Fitting an antibody to an acidic helical surface

A protein surface that mixes charged and greasy side chains poses an awkward problem. Its hydrocarbon patches reward burial, but covering a nearby glutamate strips away water that the binder must replace with polar partners. The target here, a bacterial DUF1232 domain-containing protein, offered just such a surface, and the binder was an antibody Fv. All structures and binding outcomes below were computed, and none was measured.

Target sequence: MFMIFGFKRRKHPLPKFPPAIAPMFRQLCEALPEENIDEYKKEVEAALAAVREEAANNDRINLPLAEKLAERCMHLLSIYPELSEDKRALAIGAIRYFVVEEDPMSESKFAAGFDDDVKVMNHVLEELGLEDQYIELY

Starting design: VH: EVQLVESGGGLVQPGGSLRLSCAASGFTISSYIIHWVRQAPGKGLEWVASISLRSGNTYYADSVKGRFTISADTSKNTAYLQMNSLRAEDTAVYYCARTTPLLLERAFDYWGQGTLVTVSS VL: DIQMTQSPSSLSASVGDRVTITCRASQSIGSYLAWYQQKPGKAPKLLIYSASLLQSGVPSRFSGSRSGTDFTLTISSLQPEDFATYYCQQYSRPSQYTFGQGTKVEIK

Modelled complex:
């Protein structure tokens, strides 16, 4: 169960999300304490390591895209102390979308691909004024 | 240095009441989740109750629901467990623990040393 | 309700042995599984969270893994300080935190 507190001030316009993603993304948006940034970095690294391990046994896993997503997560964490509370919540939302791999009733989103993760990350990058870091889908 | 210190355990008769305290230092409980976990002598761990201070939500194990109340006073950085209608099977060491708010929750990452509650005639 | 079945209930091992303890969830819990170490008269200590992530300060000889609803704690080379009781715990639901019954690791 996730609570989204930092999201109330600006209702998220969802012109670039599928409508089905928006409620879940809002639930992930929480301004976590900046004192734990080193632990958040470890969690991103562990998520990428899990993708690498899965990719060793499954050629359909888009590892290069996961690596780009992880790199953007790390960049958001590097600037996290400079972000306002609302922007911290958005950053955590995008990072959690990458890191939180599962609904308890499903197996792994890594097999389903990363297209939605990219849409979420690019939306957050745009909201933060970081359009030059946009991930291209090819 | 994160610390949790339990107090308020002791000997009580069946049907009696006790209030346990969990004093926190090295962190502010308002951003964390506080838990009570008990361990009967020679037995395993049993979760009892939790309070999420950000949401205000409380949760209880079925075995204590209606008898125990978890609460907190953020001005004292302290959580409490009010235990009423105590039974012999409530005899245990009571630990408080916390969950650190991370991307993926870290389970119960810090624990106190426990306080013994004995319910006996 | 989610049941956590831990196996074995006890084992005897020597220093240097590789030790494996398993825990099975009765329902899907994702990776919301932790492992704790408890020595007599002491509070539990978190070793592993999220099925496989090592808590800060825990030696690298401890590792965790997941396959579906089956979870494994491995100690790659048992040390004298590792003789203890180990518990798994699911934390996928805030209204129900369930521990396994424990595995006692004893010196052979």
């Amino acid at each position: 169960m996730f609570m989204i507190f930092g999201f109330k001030r600006r209702k998220h316009p969802l012109p670039k999300f599928p409508p089905a993603i928006a409620p879940m993304f809002r639930q992930l948006c929480e301004a976590l304490p900046e004192e734990n940034i080193d632990e958040y970095k470890k969690e991103v690294e562990a998520a990428l390591a899990a993708v690498r391990e899965e990719a060793a046994n499954n050629d359909r896993i888009n590892l290069p895209l996961a690596e780009k997503l992880a790199e953007r997560c790390m960049h958001l964490l590097s600037i996290y102390p400079e972000l306002s509370e609302d922007k911290r919540a958005l950053a955590i939302g995008a990072i959690r979308y990458f890191v939180v791999e599962e609904d308890p009733m499903s197996e792994s989103k890594f097999a389903a691909g990363f297209d939605d993760d990219v849409k979420v990350m690019n939306h957050v990058l745009e909201e933060l004024g970081l359009e030059d870091q946009y991930i291209e889908l090819y | 240095e994160v610390q949790l210190v339990e107090s308020g355990g002791g000997l009580v008769q069946p049907g009696g009441s006790l209030r346990l305290s969990c004093a926190a230092s090295g962190f502010t409980i308002s951003s964390y989740i506080i838990h009570w976990v008990r361990q009967a002598p020679g037995k395993g761990l049993e979760w009892v109750a939790s309070i999420s201070l950000r949401s205000g939500n409380t949760y209880y194990a079925d075995s204590v629901k209606g008898r125990f109340t978890i609460s907190a006073d953020t001005s004292k950085n302290t959580a409490y467990l009010q235990m009423n209608s105590l039974r012999a099977e409530d005899t245990a060491v009571y630990y408080c623990a916390r969950t650190t708010p991370l991307l993926l929750e870290r389970a119960f990452d810090y624990w106190g040393q426990g306080t013994l509650v004995t319910v006996s005639s | 309700d989610i049941q956590m079945t831990q196996s074995p209930s006890s084992l005897s091992a020597s220093v240097g042995d590789r030790v494996t303890i398993t825990c099975r969830a009765s329902q899907s819990i994702g990776s919301y599984l932790a492992w704790y170490q408890q020595k007599p008269g002491k509070a539990p200590k978190l070793l592993i969270y999220s099925a496989s992530l090592l808590q800060s300060g825990v030696p690298s000889r401890f590792s965790g893994s997941r396959s579906g609803t089956d979870f494994t704690l491995t100690i790659s080379s048992l040390q004298p300080e590792d003789f203890a009781t180990y518990y798994c715990q699911q934390y996928s639901r805030p209204s129900q935190y369930t521990f396994g019954q424990g595995t006692k690791v004893e010196i052979k």

H: and L: mark the antibody's heavy and light chains, and residues without a prefix belong to the target. Numbering runs sequentially along each chain, without an antibody numbering scheme.

In the starting model, three CDR-H3 leucines lay against the target's helices. H:L102 touched N36, E39 and Y40, H:L103 nestled among Y40, E43, I92, I95, R96 and V99, and H:L104 covered V99 and V100. Their backbone made hydrogen bonds to E43 and R96. Each variant was built on the best design so far, the working design, and compared with it.

The H:L102M + H:L104W form of the binder was predicted to grip the target far less tightly. It yielded no reliable bound structure, so there were no new contacts to inspect. Methionine is more flexible than leucine and tryptophan much bulkier, and either could have unsettled the loop. Both mutations were dropped.

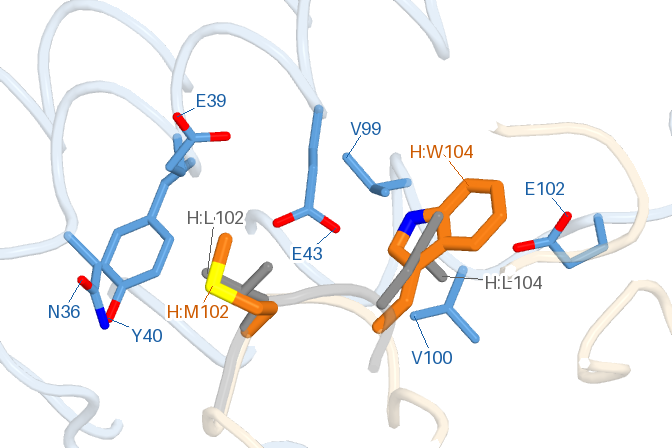
H:L102M + H:L104W near N36, E39, Y40, E43, V99 and V100, with old side chains in gray, new ones in orange and target residues in blue. Each close-up shows one of several predicted models, with close polar atoms joined by dashes; the text follows the consensus of the predictions, so the two can differ.

For H:Y32R + H:R106S, the takeaway was that predicted binding deteriorated sharply. H:Y32 in CDR-H1 had hydrogen-bonded to E35, while H:R106 in CDR-H3 had only grazed E39. An arginine near E35 looks attractive on paper, but the model could not place this variant with confidence, and the pair was discarded.

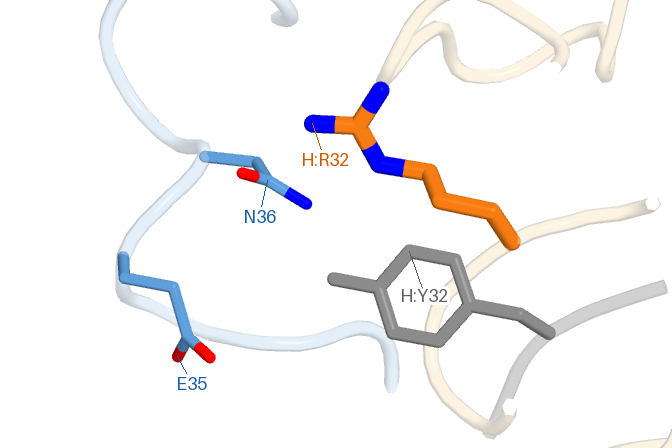
H:Y32R beside E35 and N36.

H:Y32L + H:R106Y weakened predicted binding. Leucine has no hydroxyl, so the hydrogen bond to E35 disappeared, and the new tyrosine found no lasting partner. H:L104 also lost V100. New links from L:Y49 to E39 and L:R66 to E101 apparently did not compensate, and the starting design stayed in place.

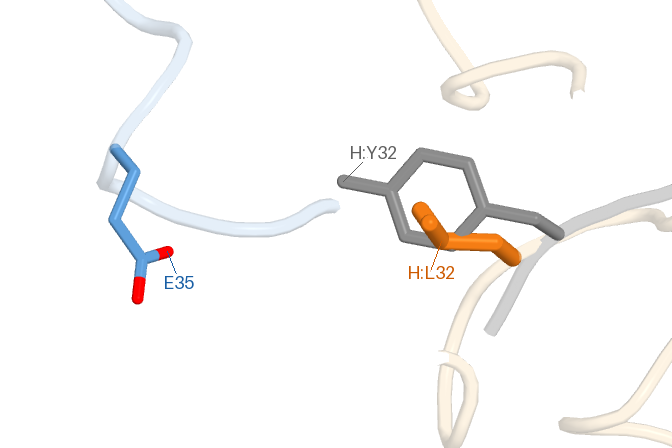
H:Y32L beside E35.

The sequence containing H:R54K + H:E105S bound the target more tightly in the model. In CDR-H2, lysine kept the salt bridge that arginine had made with E30. In CDR-H3, the glutamate had made no stable contact, whereas its serine replacement formed a backbone hydrogen bond to E43. Removing a negative charge may have eased the approach to this acidic helix, though the mutations were not tested separately. H:L102 also reached E43 and L:S31 bonded to E101, while H:P101 lost P33 and H:R106 came close to the like-charged R96. This became the working design.

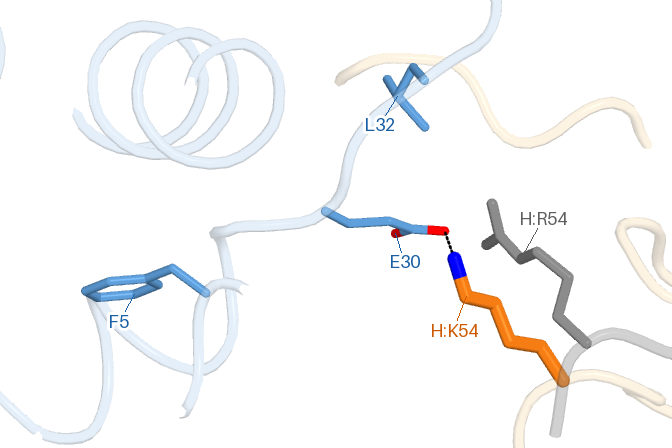
H:R54K with F5, E30 and L32.

Against the working design, H:L104V + L:S50L was predicted to make a much poorer binder. It shortened the side chain over V99 and V100 and put a larger, greasy one in CDR-L2, where serine had brushed E43. No trustworthy complex emerged to show which mattered, and the variant was set aside.

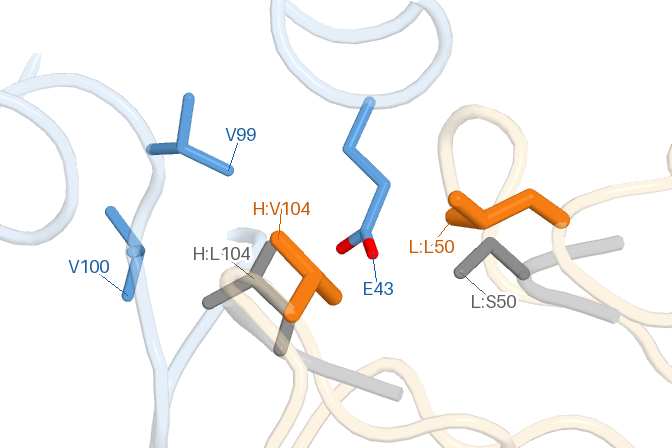
H:L104V + L:S50L near E43, V99 and V100.

With H:L103F + L:L53I, predicted binding suffered badly, again without a dependable structure. H:L103 had occupied the hollow around Y40, I92 and I95, where a rigid aromatic ring might not fit. L:L53 in CDR-L2 had touched only A46. The working design was unchanged.

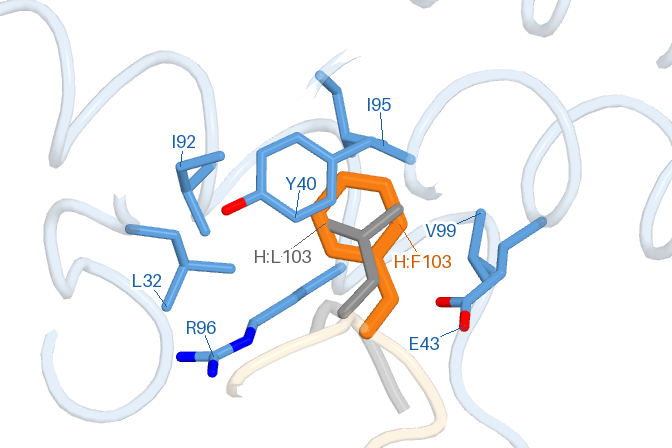
H:L103F among L32, Y40, E43, I92, I95, R96 and V99.

The L:L53I + L:S56T form was predicted to grip the target more tightly. Isoleucine kept A46 and extended its reach to K42 and E43, whose charged tips sit on hydrocarbon stems that a nonpolar group can lean against. Threonine, also in CDR-L2, hydrogen-bonded to E39, where serine had been unengaged. Both were carried forward. Since L:L53I was acceptable here, H:L103F was the likelier culprit in the previous variant.

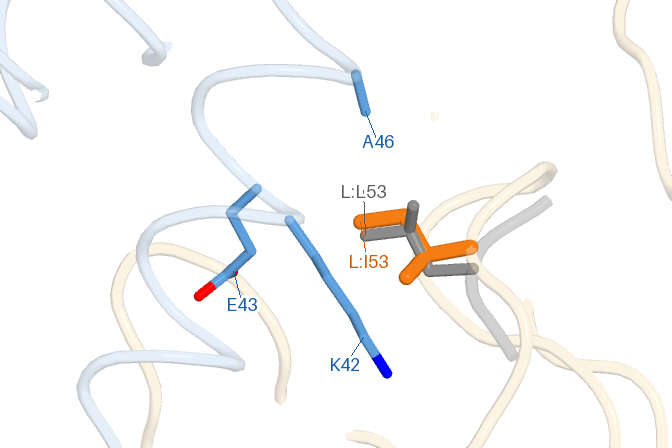
L:L53I against K42, E43 and A46.

The verdict on H:S52N + H:L104V was that predicted binding improved. Valine preserved leucine's contacts with V99 and V100 and its backbone bond to E43, while CDR-H2 position 52 had no consistent contact before or after. H:R106 no longer sat close to R96, perhaps relieving repulsion, but L:T56 lost its bond to E39. The contacts did not clearly explain the gain. Both mutations joined the working design, and valine's acceptance cast suspicion on L:S50L in the earlier pairing.

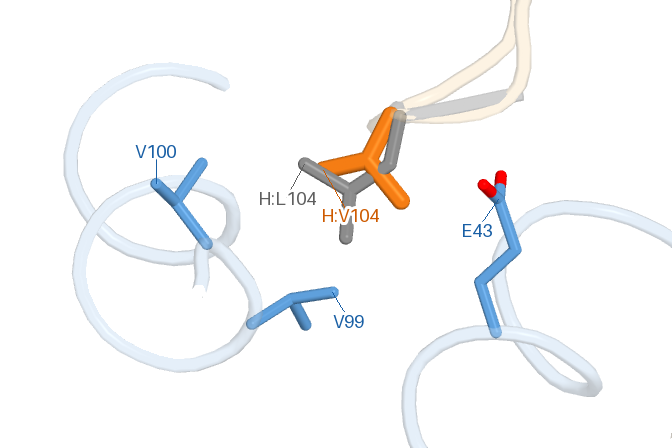
H:L104V beside E43, V99 and V100.

L:I29F + L:I53E greatly weakened predicted binding. Position 29 in CDR-L1 stayed clear of the target, but glutamate at 53 lost isoleucine's hold on K42, E43 and A46, plausibly because E43 repelled it. The antibody shifted, breaking the H:K54 salt bridge to E30 and the H:S105 bond to E43. H:N52 picked up E30, but the variant was rejected.

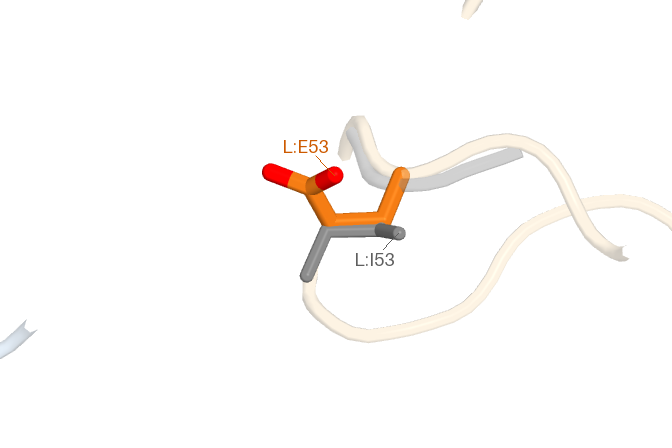
L:I53E, with the old binder laid onto the new pose and no target residue near enough to draw.

The sequence containing H:L103P + L:I29L was predicted to bind far more loosely, and no credible complex was obtained. H:L103 had both filled its hollow and bonded through its backbone to E43 and R96. Proline lacks a backbone NH and restricts loop shape, so it could have spoiled both roles. An effect of L:I29L, which lay off the interface, could not be excluded. Neither was kept.

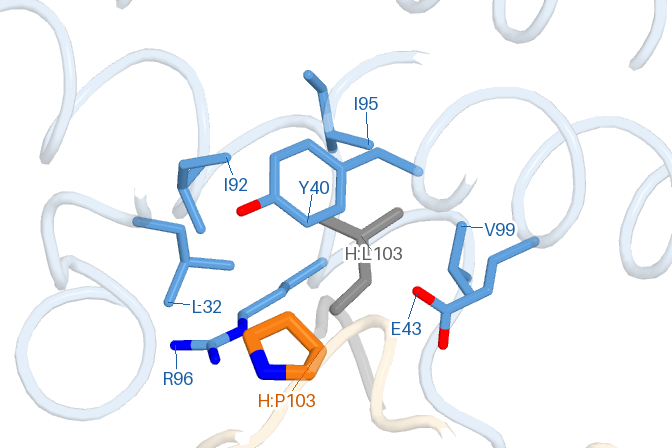
H:L103P laid onto the earlier design's pose, among Y40, E43, I92, I95 and R96.

Relative to the working design, H:L103Y + H:V104I was expected to leave a much poorer binder. Its placement was too uncertain to read contacts from. Isoleucine was a modest change over V99 and V100, whereas tyrosine brought another ring to the leucine's hollow, making crowding there the more plausible cause. The pair was dropped.

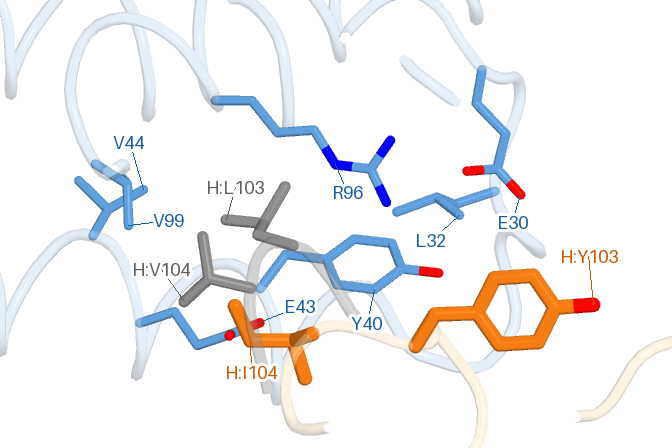
H:L103Y + H:V104I laid onto the earlier design's pose, near Y40, E43, V44, R96 and V99.

As for L:S28I + L:I53V, predicted binding suffered. Isoleucine in CDR-L1 touched P104 just as serine had. Valine, a carbon smaller than the isoleucine it replaced, retained K42 but lost E43 and A46, suggesting that this position needed the extra reach. The working design stood.

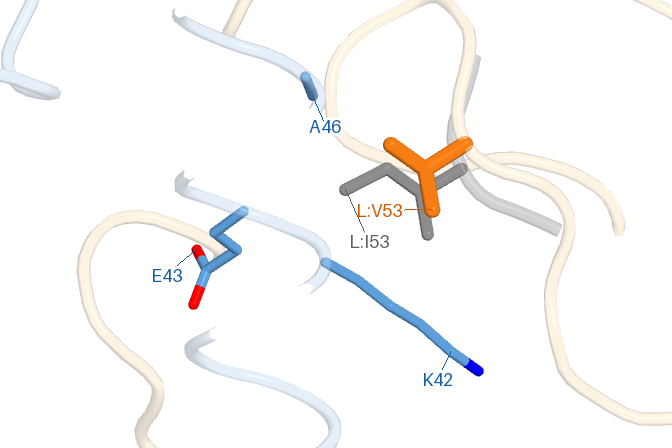
L:I53V beside K42, E43 and A46.

The H:L103K + H:V104D form gripped the target far less tightly in the model. Lysine abandoned the hollow and only skimmed E43 and V100, while aspartate kept V99 but lost V100 and the backbone bond to E43. The antibody moved, gaining bonds from CDR-H2 to E102 but losing the E30 salt bridge and H:L102's contacts with N36 and E39. Burying charges on this greasy patch was probably too costly, and both were discarded.

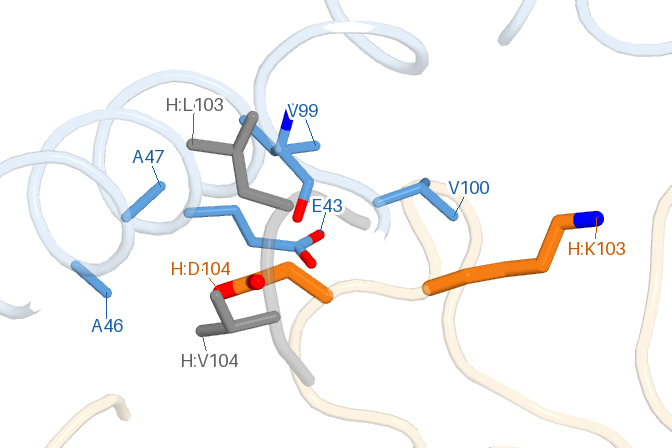
H:L103K + H:V104D near E43, A46, V99 and V100, with the old binder laid onto the new pose.

For H:V104Y + L:Y32K, the upshot was that predicted binding deteriorated severely, leaving no convincing bound model. Tyrosine may have been too bulky beside V99 and V100, echoing the earlier tryptophan. Lysine also removed the CDR-L1 tyrosine that had bonded to the backbone of E101, so the blame could not be assigned. Neither was retained.

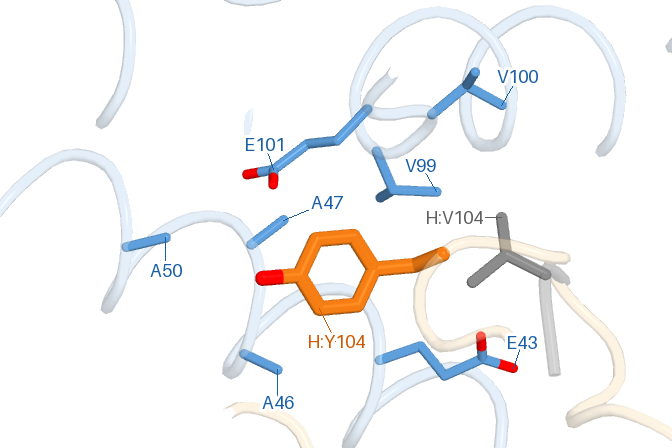
H:V104Y near E43, A46, V99, V100 and E101.

The best design overall therefore carried H:S52N + H:R54K + H:L104V + H:E105S + L:L53I + L:S56T. It had a confidently modelled interface and was predicted to bind far better than the start.

Final design: VH: EVQLVESGGGLVQPGGSLRLSCAASGFTISSYIIHWVRQAPGKGLEWVASINLKSGNTYYADSVKGRFTISADTSKNTAYLQMNSLRAEDTAVYYCARTTPLLVSRAFDYWGQGTLVTVSS VL: DIQMTQSPSSLSASVGDRVTITCRASQSIGSYLAWYQQKPGKAPKLLIYSASILQTGVPSRFSGSRSGTDFTLTISSLQPEDFATYYCQQYSRPSQYTFGQGTKVEIK

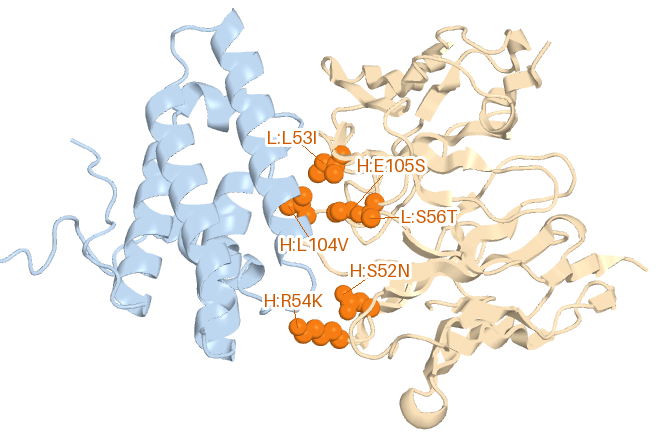
The whole final complex, with the target in pale blue, the binder in pale orange and side chains that differ from the start as orange spheres.

For this target, the predictions favored an aliphatic CDR-H3 tip: leucine at H:102 against N36, E39, Y40 and E43, leucine at H:103 in the hollow by I92 and I95, and a compact valine at H:104 over V99 and V100. The loop's backbone needed to stay free to bond with E43 and R96, and the favored designs had a small, neutral serine at H:105. Around that core, they had lysine at H:54 for E30, isoleucine at L:53 along K42, E43 and A46, and L:S31, L:Y32 and L:R66 as polar partners for E101.

The predictions argued against rings or charges at H:103 and H:104, proline at H:103, a shorter or acidic residue at L:53, leucine at L:50, and replacing either chain's Y32. Because the mutations came in pairs, each of these preferences remains an inference.